Engineer: The target is a uroporphyrinogen decarboxylase family protein from Cypionkella, and the sequence shown may be one domain of it.
Target sequence: AARIISALKAKHPGLPVIAFPREAGPGYIGFAQATGADCVAIDNSVSPEWAAEHVQPGGCVQGNLSPTHMVTGGQELVDATRRVVDAFKGGPHIFNLGHGITPDASPDNVALMVETVRAG
The binder is a 63-residue miniprotein, and it is the first parent sequence.
Starting binder: GVIIFSARASDEDEAIEIADELIKKARSLSDEPVIVQIEFEPDGTYNLVFSAKERDVQIQYLN
All structures and binding effects discussed here are computed, so they are presumably sensible guesses by a predictive model and not measurements. Step 1 makes two substitutions in the binder: Lys24→Arg on helix 1 and Gln37→Glu on strand 2. How does the pair fare?

Analyst: Predicted affinity is essentially unchanged, so the parent sequence stays as it is. Residue 24 only grazes the target's His12, as lysine or as arginine. Gln37 lies against the target's Ile18 and hydrogen-bonds to its Gln62. Glu37 keeps both contacts and adds packing and a hydrogen bond to His99. The similar size of glutamine and glutamate may explain why the position tolerates the swap here.

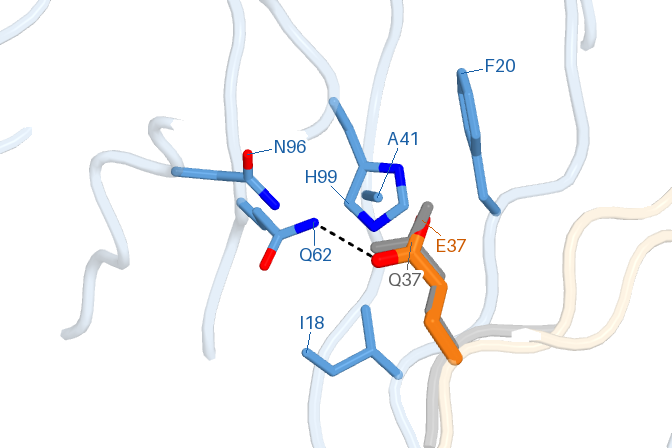
Gln37→Glu in close-up, with the old side chain in gray, the new one in orange and target residues including Ile18, Gln62 and His99 in blue. Each close-up shows one of several predicted models, with close polar atoms joined by dashes; some don't hold up in repeat predictions, and the text doesn't count them.

Engineer: Step 2 combines Arg27→Glu, on helix 1, with Val57→Ile, in a loop. What does reversing the charge at 27 do?

Analyst: Together, the two substitutions are computed to be neutral, and neither is kept. Arg27 hydrogen-bonds to the target's His12, while Glu27 merely brushes it. Residue 57 has no steady target contact before or after. Elsewhere, the binder's Ile35 gains packing on the target's Pro16, which perhaps offsets the lost hydrogen bond.

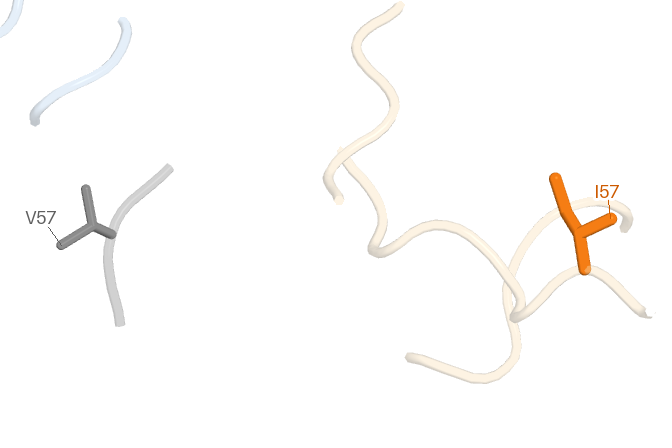
Val57→Ile in close-up, with no target residue close enough to be drawn.

Engineer: Step 3 tries Ala19→Lys on helix 1, plus Asp56→Glu in a loop. Is there room for a lysine at 19?

Analyst: This pair is predicted to weaken binding greatly, and the parent sequence stands. Ala19 sits against the target's Leu8, whereas Asp56 has no steady contact to lose. With both substitutions in place, the binder can no longer be placed on the target with any confidence, so there are no new contacts to read. A likely reason is that a long, charged lysine suits the spot beside Leu8 poorly, though the pair was not separated.

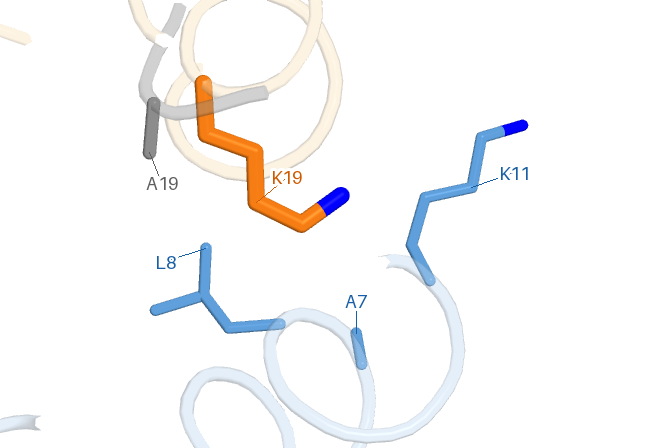
Ala19→Lys in close-up, with the target's Ala7, Leu8 and Lys11.

Engineer: Step 4 stays in the loop near the binder's end, with Gln58→His and Ile59→Val. Do they matter?

Analyst: They are expected to leave binding about where it was, and the parent sequence does not change. Neither position has a steady target contact in the parent sequence, and neither new side chain makes one. That fits the flat result.

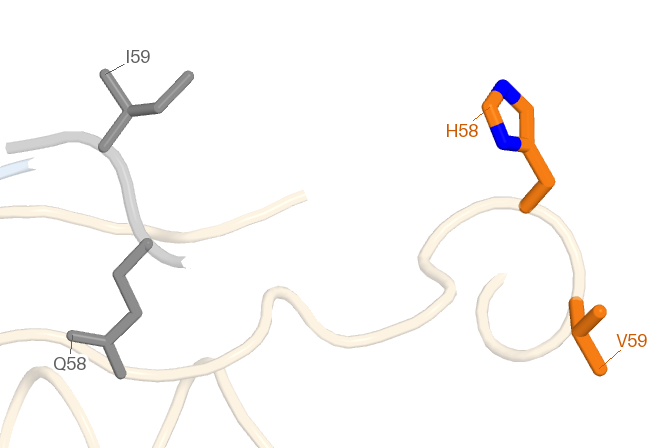
Gln58→His and Ile59→Val in close-up, with no target residue close enough to be drawn.

Engineer: Step 5 brings back Arg27→Glu, this time with Gln60→Asn in the end loop. Does the new partner change anything?

Analyst: Yes, this version is expected to be a stronger binder, and both substitutions enter the parent sequence. Glu27 again gives up the hydrogen bond to the target's His12, and residue 60 touches nothing steadily before or after. The gains lie on strand 2: Ile35 packs on the target's Pro16, Val36 on Val17 and Glu41 on Arg22. Direct contacts at the two changed positions don't account for the improvement, and the pair can't be split.

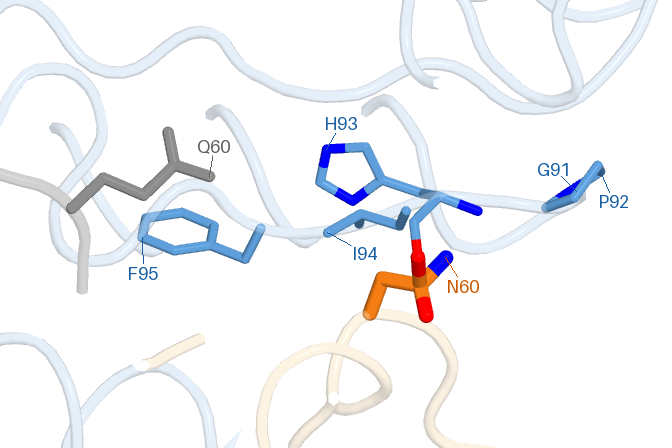
Gln60→Asn in close-up, with the target's Gly91, Pro92, His93, Ile94 and Phe95.

Engineer: Step 6 puts charge where there are aromatic rings: Phe40→Asp on strand 2 and Tyr46→Arg on strand 3. What is the effect?

Analyst: Predicted affinity decreases sharply, so both are dropped. Phe40 packs among the target's Ala1, Ala19, Pro21 and Phe31, and its backbone pairs with Phe20 and Arg22. Tyr46 covers Ile4. After the change, no trustworthy placement on the target remains. Charged side chains probably cannot replace aromatic rings on such greasy surfaces, but the result belongs to the pair.

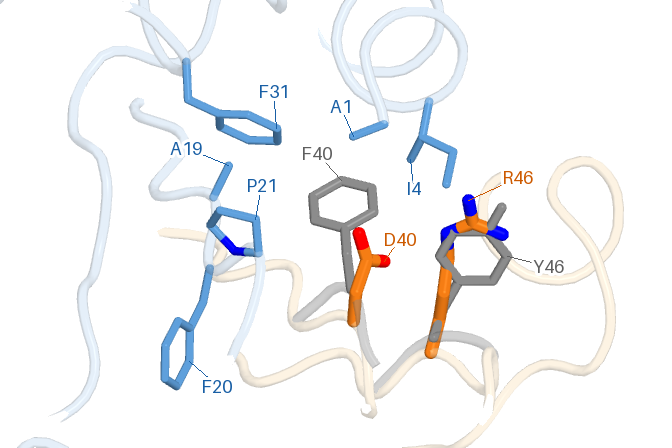
Phe40→Asp and Tyr46→Arg in close-up, with target residues including Ala1, Ile4, Pro21 and Phe31.

Engineer: Step 7 is gentler at 46, with Tyr46→Phe, and shortens an acid on strand 2, Glu39→Asp. Does the interface notice?

Analyst: Hardly: the pair is predicted to bind about as well as the parent sequence, which is retained. Asp39 still packs on the target's Phe20 and forms a salt bridge with Arg22, as Glu39 does. Phe46 still covers Ile4. Keeping the negative charge and the aromatic ring seems to be enough at these two positions.

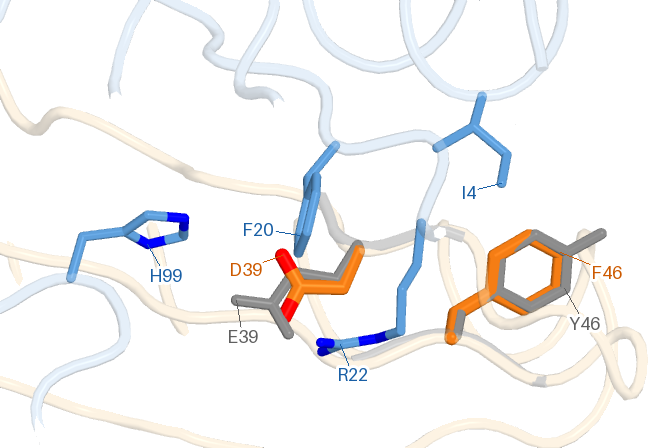
Glu39→Asp and Tyr46→Phe in close-up, with the target's Ile4, Phe20, Arg22 and His99.

Engineer: Step 8 has Gln37→Leu and Glu41→Asp, both on strand 2. Can a greasy residue serve at 37?

Analyst: The combination is computed to be unfavorable, and the parent sequence is unchanged. Leu37 still packs on the target's Ile18 but loses the hydrogen bond to Gln62, which a leucine side chain cannot make. Asp41 keeps the salt bridge with Arg22 but not the packing against it. Two contacts also vanish elsewhere: Glu12 with the backbone of Ala1, and Phe40 with Phe31. The lost polar contact at 37 may contribute, but the drop can't be assigned to one substitution.

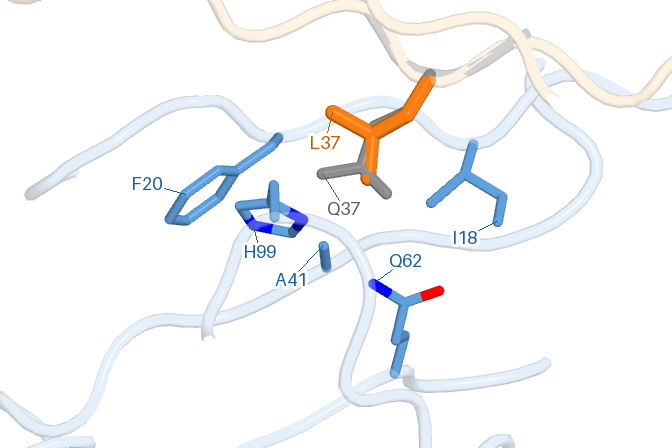
Gln37→Leu in close-up, with the target's Ile18, Phe20, Ala41, Gln62 and His99.

Engineer: In step 9 one acid grows and another shrinks: Asp20→Glu on helix 1 and Glu39→Asp on strand 2. Where does that land?

Analyst: No real difference is predicted, and neither substitution is adopted. Asp20 packs on the target's Lys11 and hydrogen-bonds to His12; Glu20 only skims Leu8, Lys11 and His12. Asp39 once more keeps both the packing on Phe20 and the salt bridge with Arg22. The binder's Ala15 gains contact with Ile4, while Ile23 loses Leu15 and Lys24 loses His12. These small trades may roughly cancel.

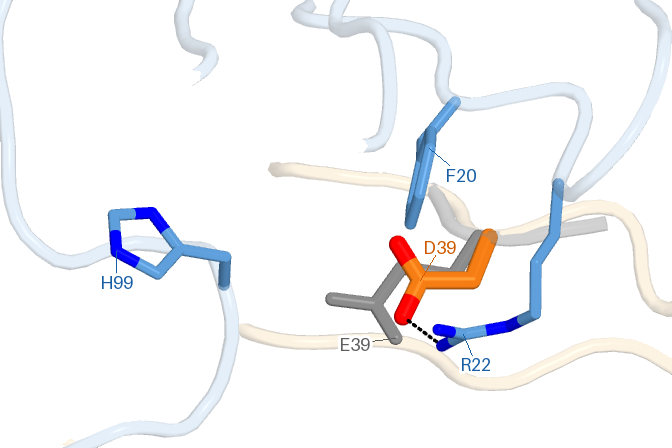
Glu39→Asp in close-up, with the target's Phe20, Arg22 and His99.

Engineer: Step 10 adds bulk in two places, Val34→Ile on strand 2 and Leu62→Phe near the end of the chain. Is it useful?

Analyst: It is predicted to strengthen binding, and both substitutions join the parent sequence. Residue 34 lightly touches the target's Leu15 and Pro16, as valine or as isoleucine. Leu62 has no steady contact, whereas Phe62 reaches the edge of Ile101, Thr102 and Pro103. Two contacts are lost, Val36 with Val17 and Pro42 with Glu23. The larger aromatic side chain at 62 may help by reaching the target, though the pair is untested apart.

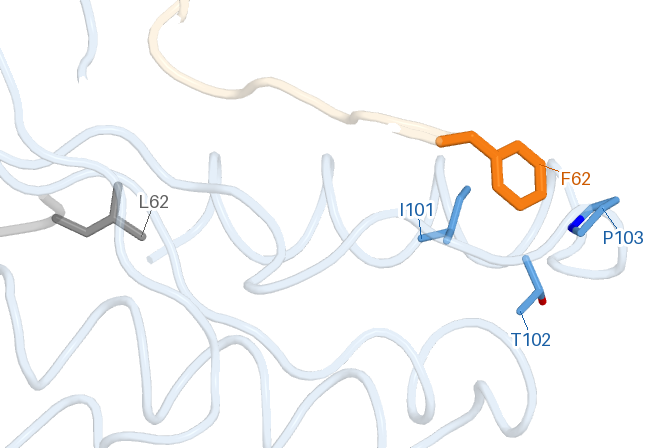
Leu62→Phe in close-up, with the target's Ile101, Thr102 and Pro103.

Engineer: Step 11 replaces two tyrosines with basic residues, Tyr46→Lys on strand 3 and Tyr61→Arg in the end loop. How do they do?

Analyst: Binding is predicted to become far weaker, and the parent sequence keeps both tyrosines. Tyr46 packs on the target's Ile4 and Tyr61 on Ile101; Lys46 and Arg61 hold no steady contact. Phe40 also loses Ala19, and Glu41 and Pro42 lose Arg22, although Pro42 gains Glu23. Exchanging aromatic rings for charges beside isoleucines probably costs greasy contact, but the two sites change together.

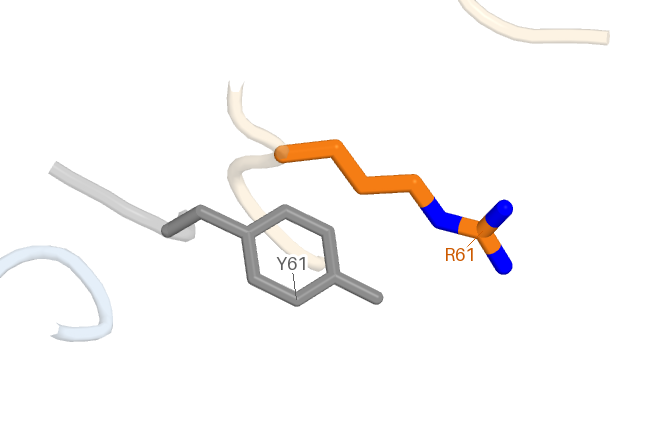
Tyr61→Arg in close-up, with no target residue close enough to be drawn.

Engineer: Step 12 returns residue 34 to its earlier form, Ile34→Val, and adds Ile35→Thr next door on strand 2. What follows?

Analyst: This is expected to be a weaker binder, and the parent sequence is kept. Val34 has the same light touch on the target's Leu15 and Pro16. Ile35 packs on Pro16 and Ile18, but Thr35 only grazes Pro16. In the end loop, Val57 loses Val117, Ile59 loses Met113, and Gln58 loses its backbone pairing with Phe95. The smaller, more polar threonine plausibly covers the target less well, though Ile34→Val may share the blame.

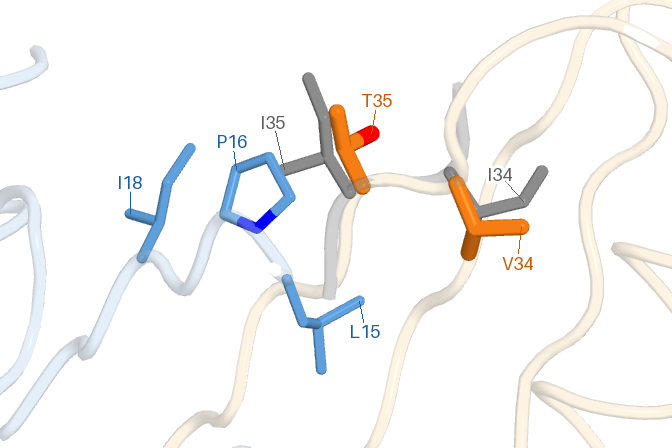
Ile34→Val and Ile35→Thr in close-up, with the target's Leu15, Pro16 and Ile18.

Engineer: Step 13 changes two isoleucines, Ile16→Gln on helix 1 and Ile38→Leu on strand 2. Do the contacts survive?

Analyst: Only in part, and the pair is predicted to weaken binding, so it is rejected. Ile16 packs on the target's Ile4 and Ala7; Gln16 barely reaches them and Leu8. Leu38 keeps Val17 and the backbone pairing with Ile18 and Phe20, and even adds Ile4 and Leu8. Elsewhere, Glu12 loses the backbone of Ala1, and Asp20 and Lys24 lose His12. Polar glutamine is probably a poor match for the greasy patch at 16, but Ile38→Leu is not cleared.

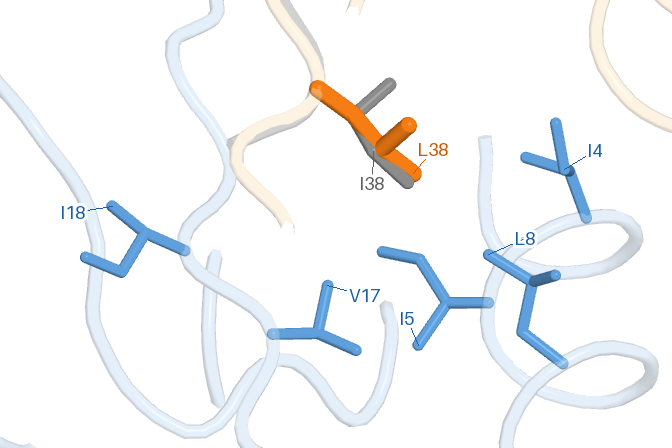
Ile38→Leu in close-up, with the target's Ile4, Ile5, Leu8, Val17 and Ile18.

Engineer: Step 14 gives helix 1 a new charge with Ile23→Arg, alongside Ile35→Met on strand 2. Can arginine work there?

Analyst: The pair is computed to be strongly unfavorable, and the parent sequence remains. Yet Arg23 still packs on the target's His12 and Leu15 and adds a hydrogen bond to His12, while Met35 keeps Pro16 and Ile18. Glu12 gains Arg3 and Val36 gains Val17; Lys24 loses His12 and Glu41 loses Arg22. The contacts don't explain so large a drop.

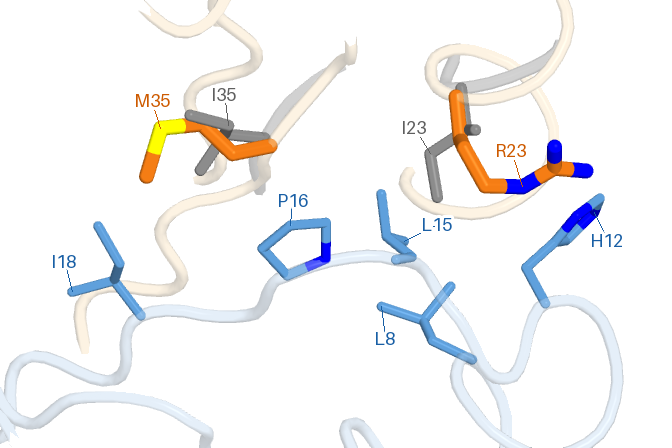
Ile23→Arg and Ile35→Met in close-up, with the target's Leu8, His12, Leu15, Pro16 and Ile18.

Engineer: Step 15 keeps Ile35→Met but uses Ile23→Lys. Is lysine any easier to accommodate?

Analyst: Apparently not, since predicted affinity again falls by a wide margin and neither substitution is kept. Lys23 still packs on the target's His12 and Leu15, and Met35 on Pro16 and Ile18. Val36 gains Val17 and Ile38 gains Leu8, while Lys24 loses His12, and Glu41 and Pro42 lose Arg22. A positive charge at 23 may be costly beside Leu15, but Ile35→Met is common to both steps and could be responsible.

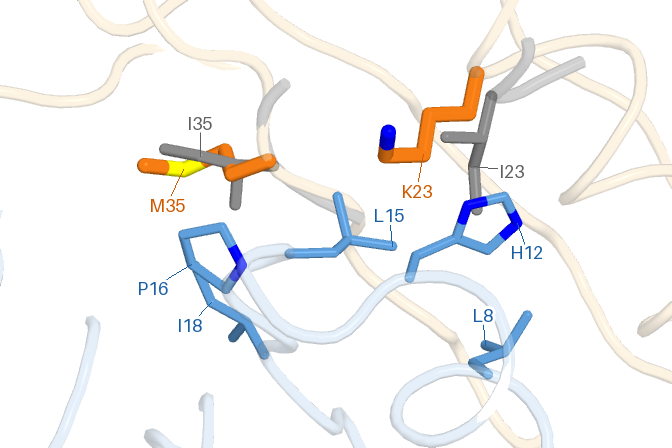
Ile23→Lys and Ile35→Met in close-up, with the target's Leu8, His12, Leu15, Pro16 and Ile18.

Engineer: Step 16 removes a charge on strand 2, Glu41→Asn, and an aromatic ring in the end loop, Tyr61→Pro. What is the verdict?

Analyst: The double substitution is computed to be favorable, and both changes are carried forward. Asn41 trades Glu41's salt bridge and packing on the target's Arg22 for a hydrogen bond to it. Pro61 gives up Tyr61's contact with Ile101, which the binder's Ile59 now covers. Asp56 gains a salt bridge with Arg118, and Pro42 shifts from Arg22 to Glu23. The new loop contacts may outweigh the losses, but which substitution matters more is unresolved.

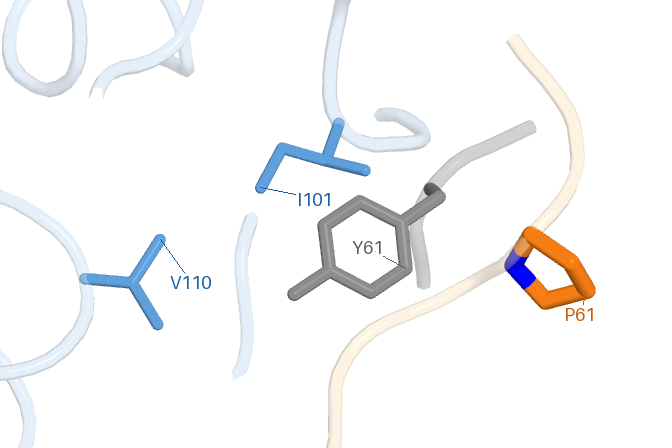
Tyr61→Pro in close-up, with the target's Ile101 and Val110.

Engineer: Step 17 pairs Ser28→Arg on helix 1 with Val36→Ile on strand 2. Does the extra bulk at 36 pay?

Analyst: No gain appears; the pair is expected to be a weaker binder, and the parent sequence holds. Residue 28 has no steady contact either way. Ile36 keeps the target's Leu15 and the backbone pairing with Pro16 and Ile18, and adds Val17. Against that, Asp20 loses Lys11, Val57 loses Val117, and Gln58 loses its backbone pairing with Phe95. Perhaps the larger side chain at 36 fits less comfortably, though Ser28→Arg is not excluded.

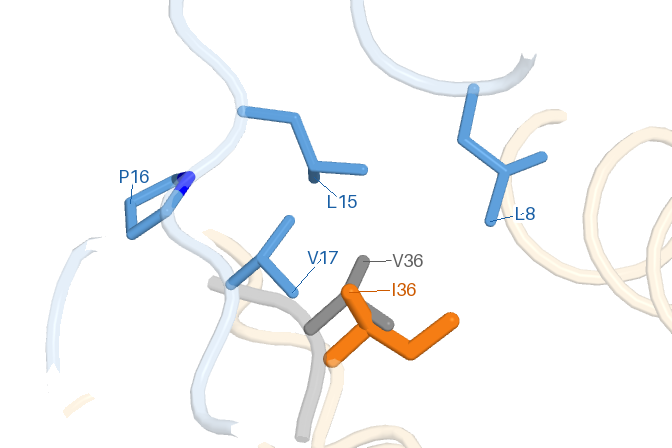
Val36→Ile in close-up, with the target's Leu8, Leu15, Pro16 and Val17.

Engineer: Step 18 strips a side chain from strand 2 with Ile35→Gly and retries Gln37→Glu. What happens now?

Analyst: A large loss of affinity is predicted, and the parent sequence stays. Gly35 only skims the target's Pro16, where Ile35 packs on Pro16 and Ile18. Glu37 keeps Ile18 but loses the hydrogen bond to Gln62. The end loop loses Asp56 with Arg118, Val57 with Val117, and Gln58's backbone pairing with Phe95. Glycine has no side chain to cover the target, a probable part of the cost, but the shares can't be divided.

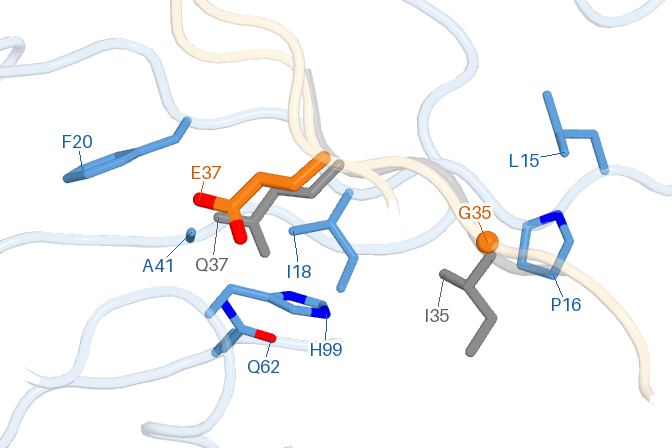
Ile35→Gly and Gln37→Glu in close-up, with target residues including Pro16, Ile18, Gln62 and His99.

Engineer: Step 19 joins two substitutions already seen separately, Val36→Ile and Gln37→Glu. Are they better together?

Analyst: Together they are predicted to weaken binding severely, and neither is accepted. Ile36 again adds the target's Val17 to its contacts, and Glu37 keeps both Ile18 and the hydrogen bond to Gln62. The losses are elsewhere: Asp20 with Lys11, Asp56 with Arg118, and Gln58's backbone hydrogen bond to Asn96. The local contacts look sound, so they don't explain the size of the fall.

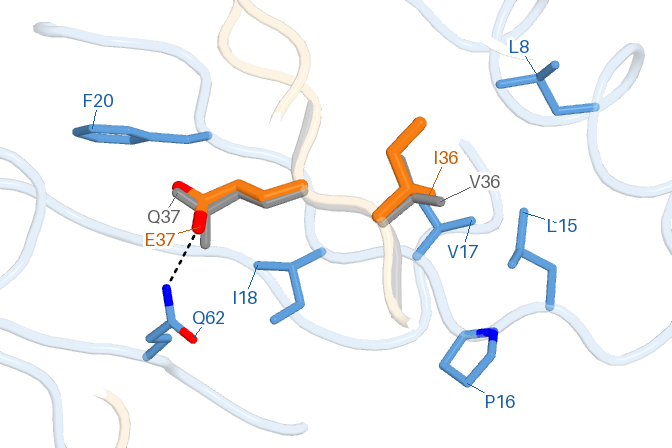
Val36→Ile and Gln37→Glu in close-up, with target residues including Leu15, Val17, Ile18 and Gln62.

Engineer: Which design comes out best, then?

Analyst: The parent sequence from step 16, which is predicted to bind far more strongly than the starting binder. It carries Arg27→Glu, Val34→Ile, Glu41→Asn, Gln60→Asn, Tyr61→Pro and Leu62→Phe.
Final binder: GVIIFSARASDEDEAIEIADELIKKAESLSDEPIIVQIEFNPDGTYNLVFSAKERDVQINPFN

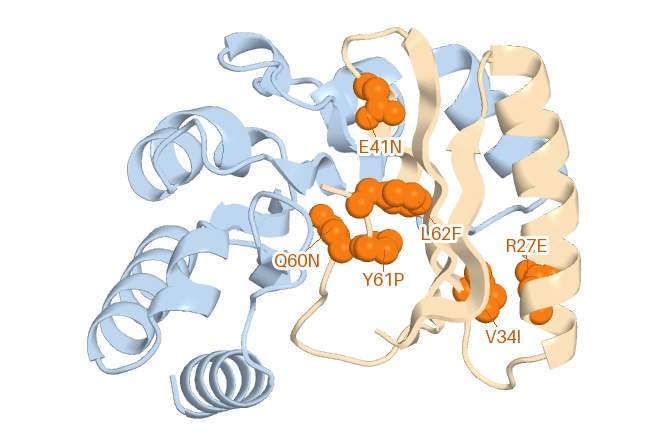
The whole final complex, with the target in pale blue, the binder in pale orange and the side chains that differ from the start as orange spheres.

Engineer: What does this target want from a binder?

Analyst: The predictions favor a greasy core with polar contacts around it. On helix 1, they favor small Ala19 against the target's Leu8, and isoleucine at 16 and 23, facing Ile4 and Ala7, and His12 and Leu15. On strand 2, Ile35, Val36, Ile38 and Phe40 cover the target's edge strand while the backbone pairs with it. Position 46 favors an aromatic ring over Ile4; phenylalanine does as well as tyrosine.

Polar needs are specific. An acid at 39, of either length, meets Arg22, while Glu12 and Asp13 meet Arg3. Gln37 reaches Gln62; glutamate there is neutral once but accompanies two large losses, so glutamine is the safer choice. At 41, asparagine appears in a favorable pair. The end loop adds contacts through Asp56 to Arg118, Asn60 to Asn96, and the backbone of Phe62 to Gly100.

The predictions advise against charge at 19, 23, 40 or 46, a polar residue at 16, and trimming Ile35. Extra bulk at 36 also looks unwise. Most of these cautions come from paired substitutions, so they are leads and not proofs.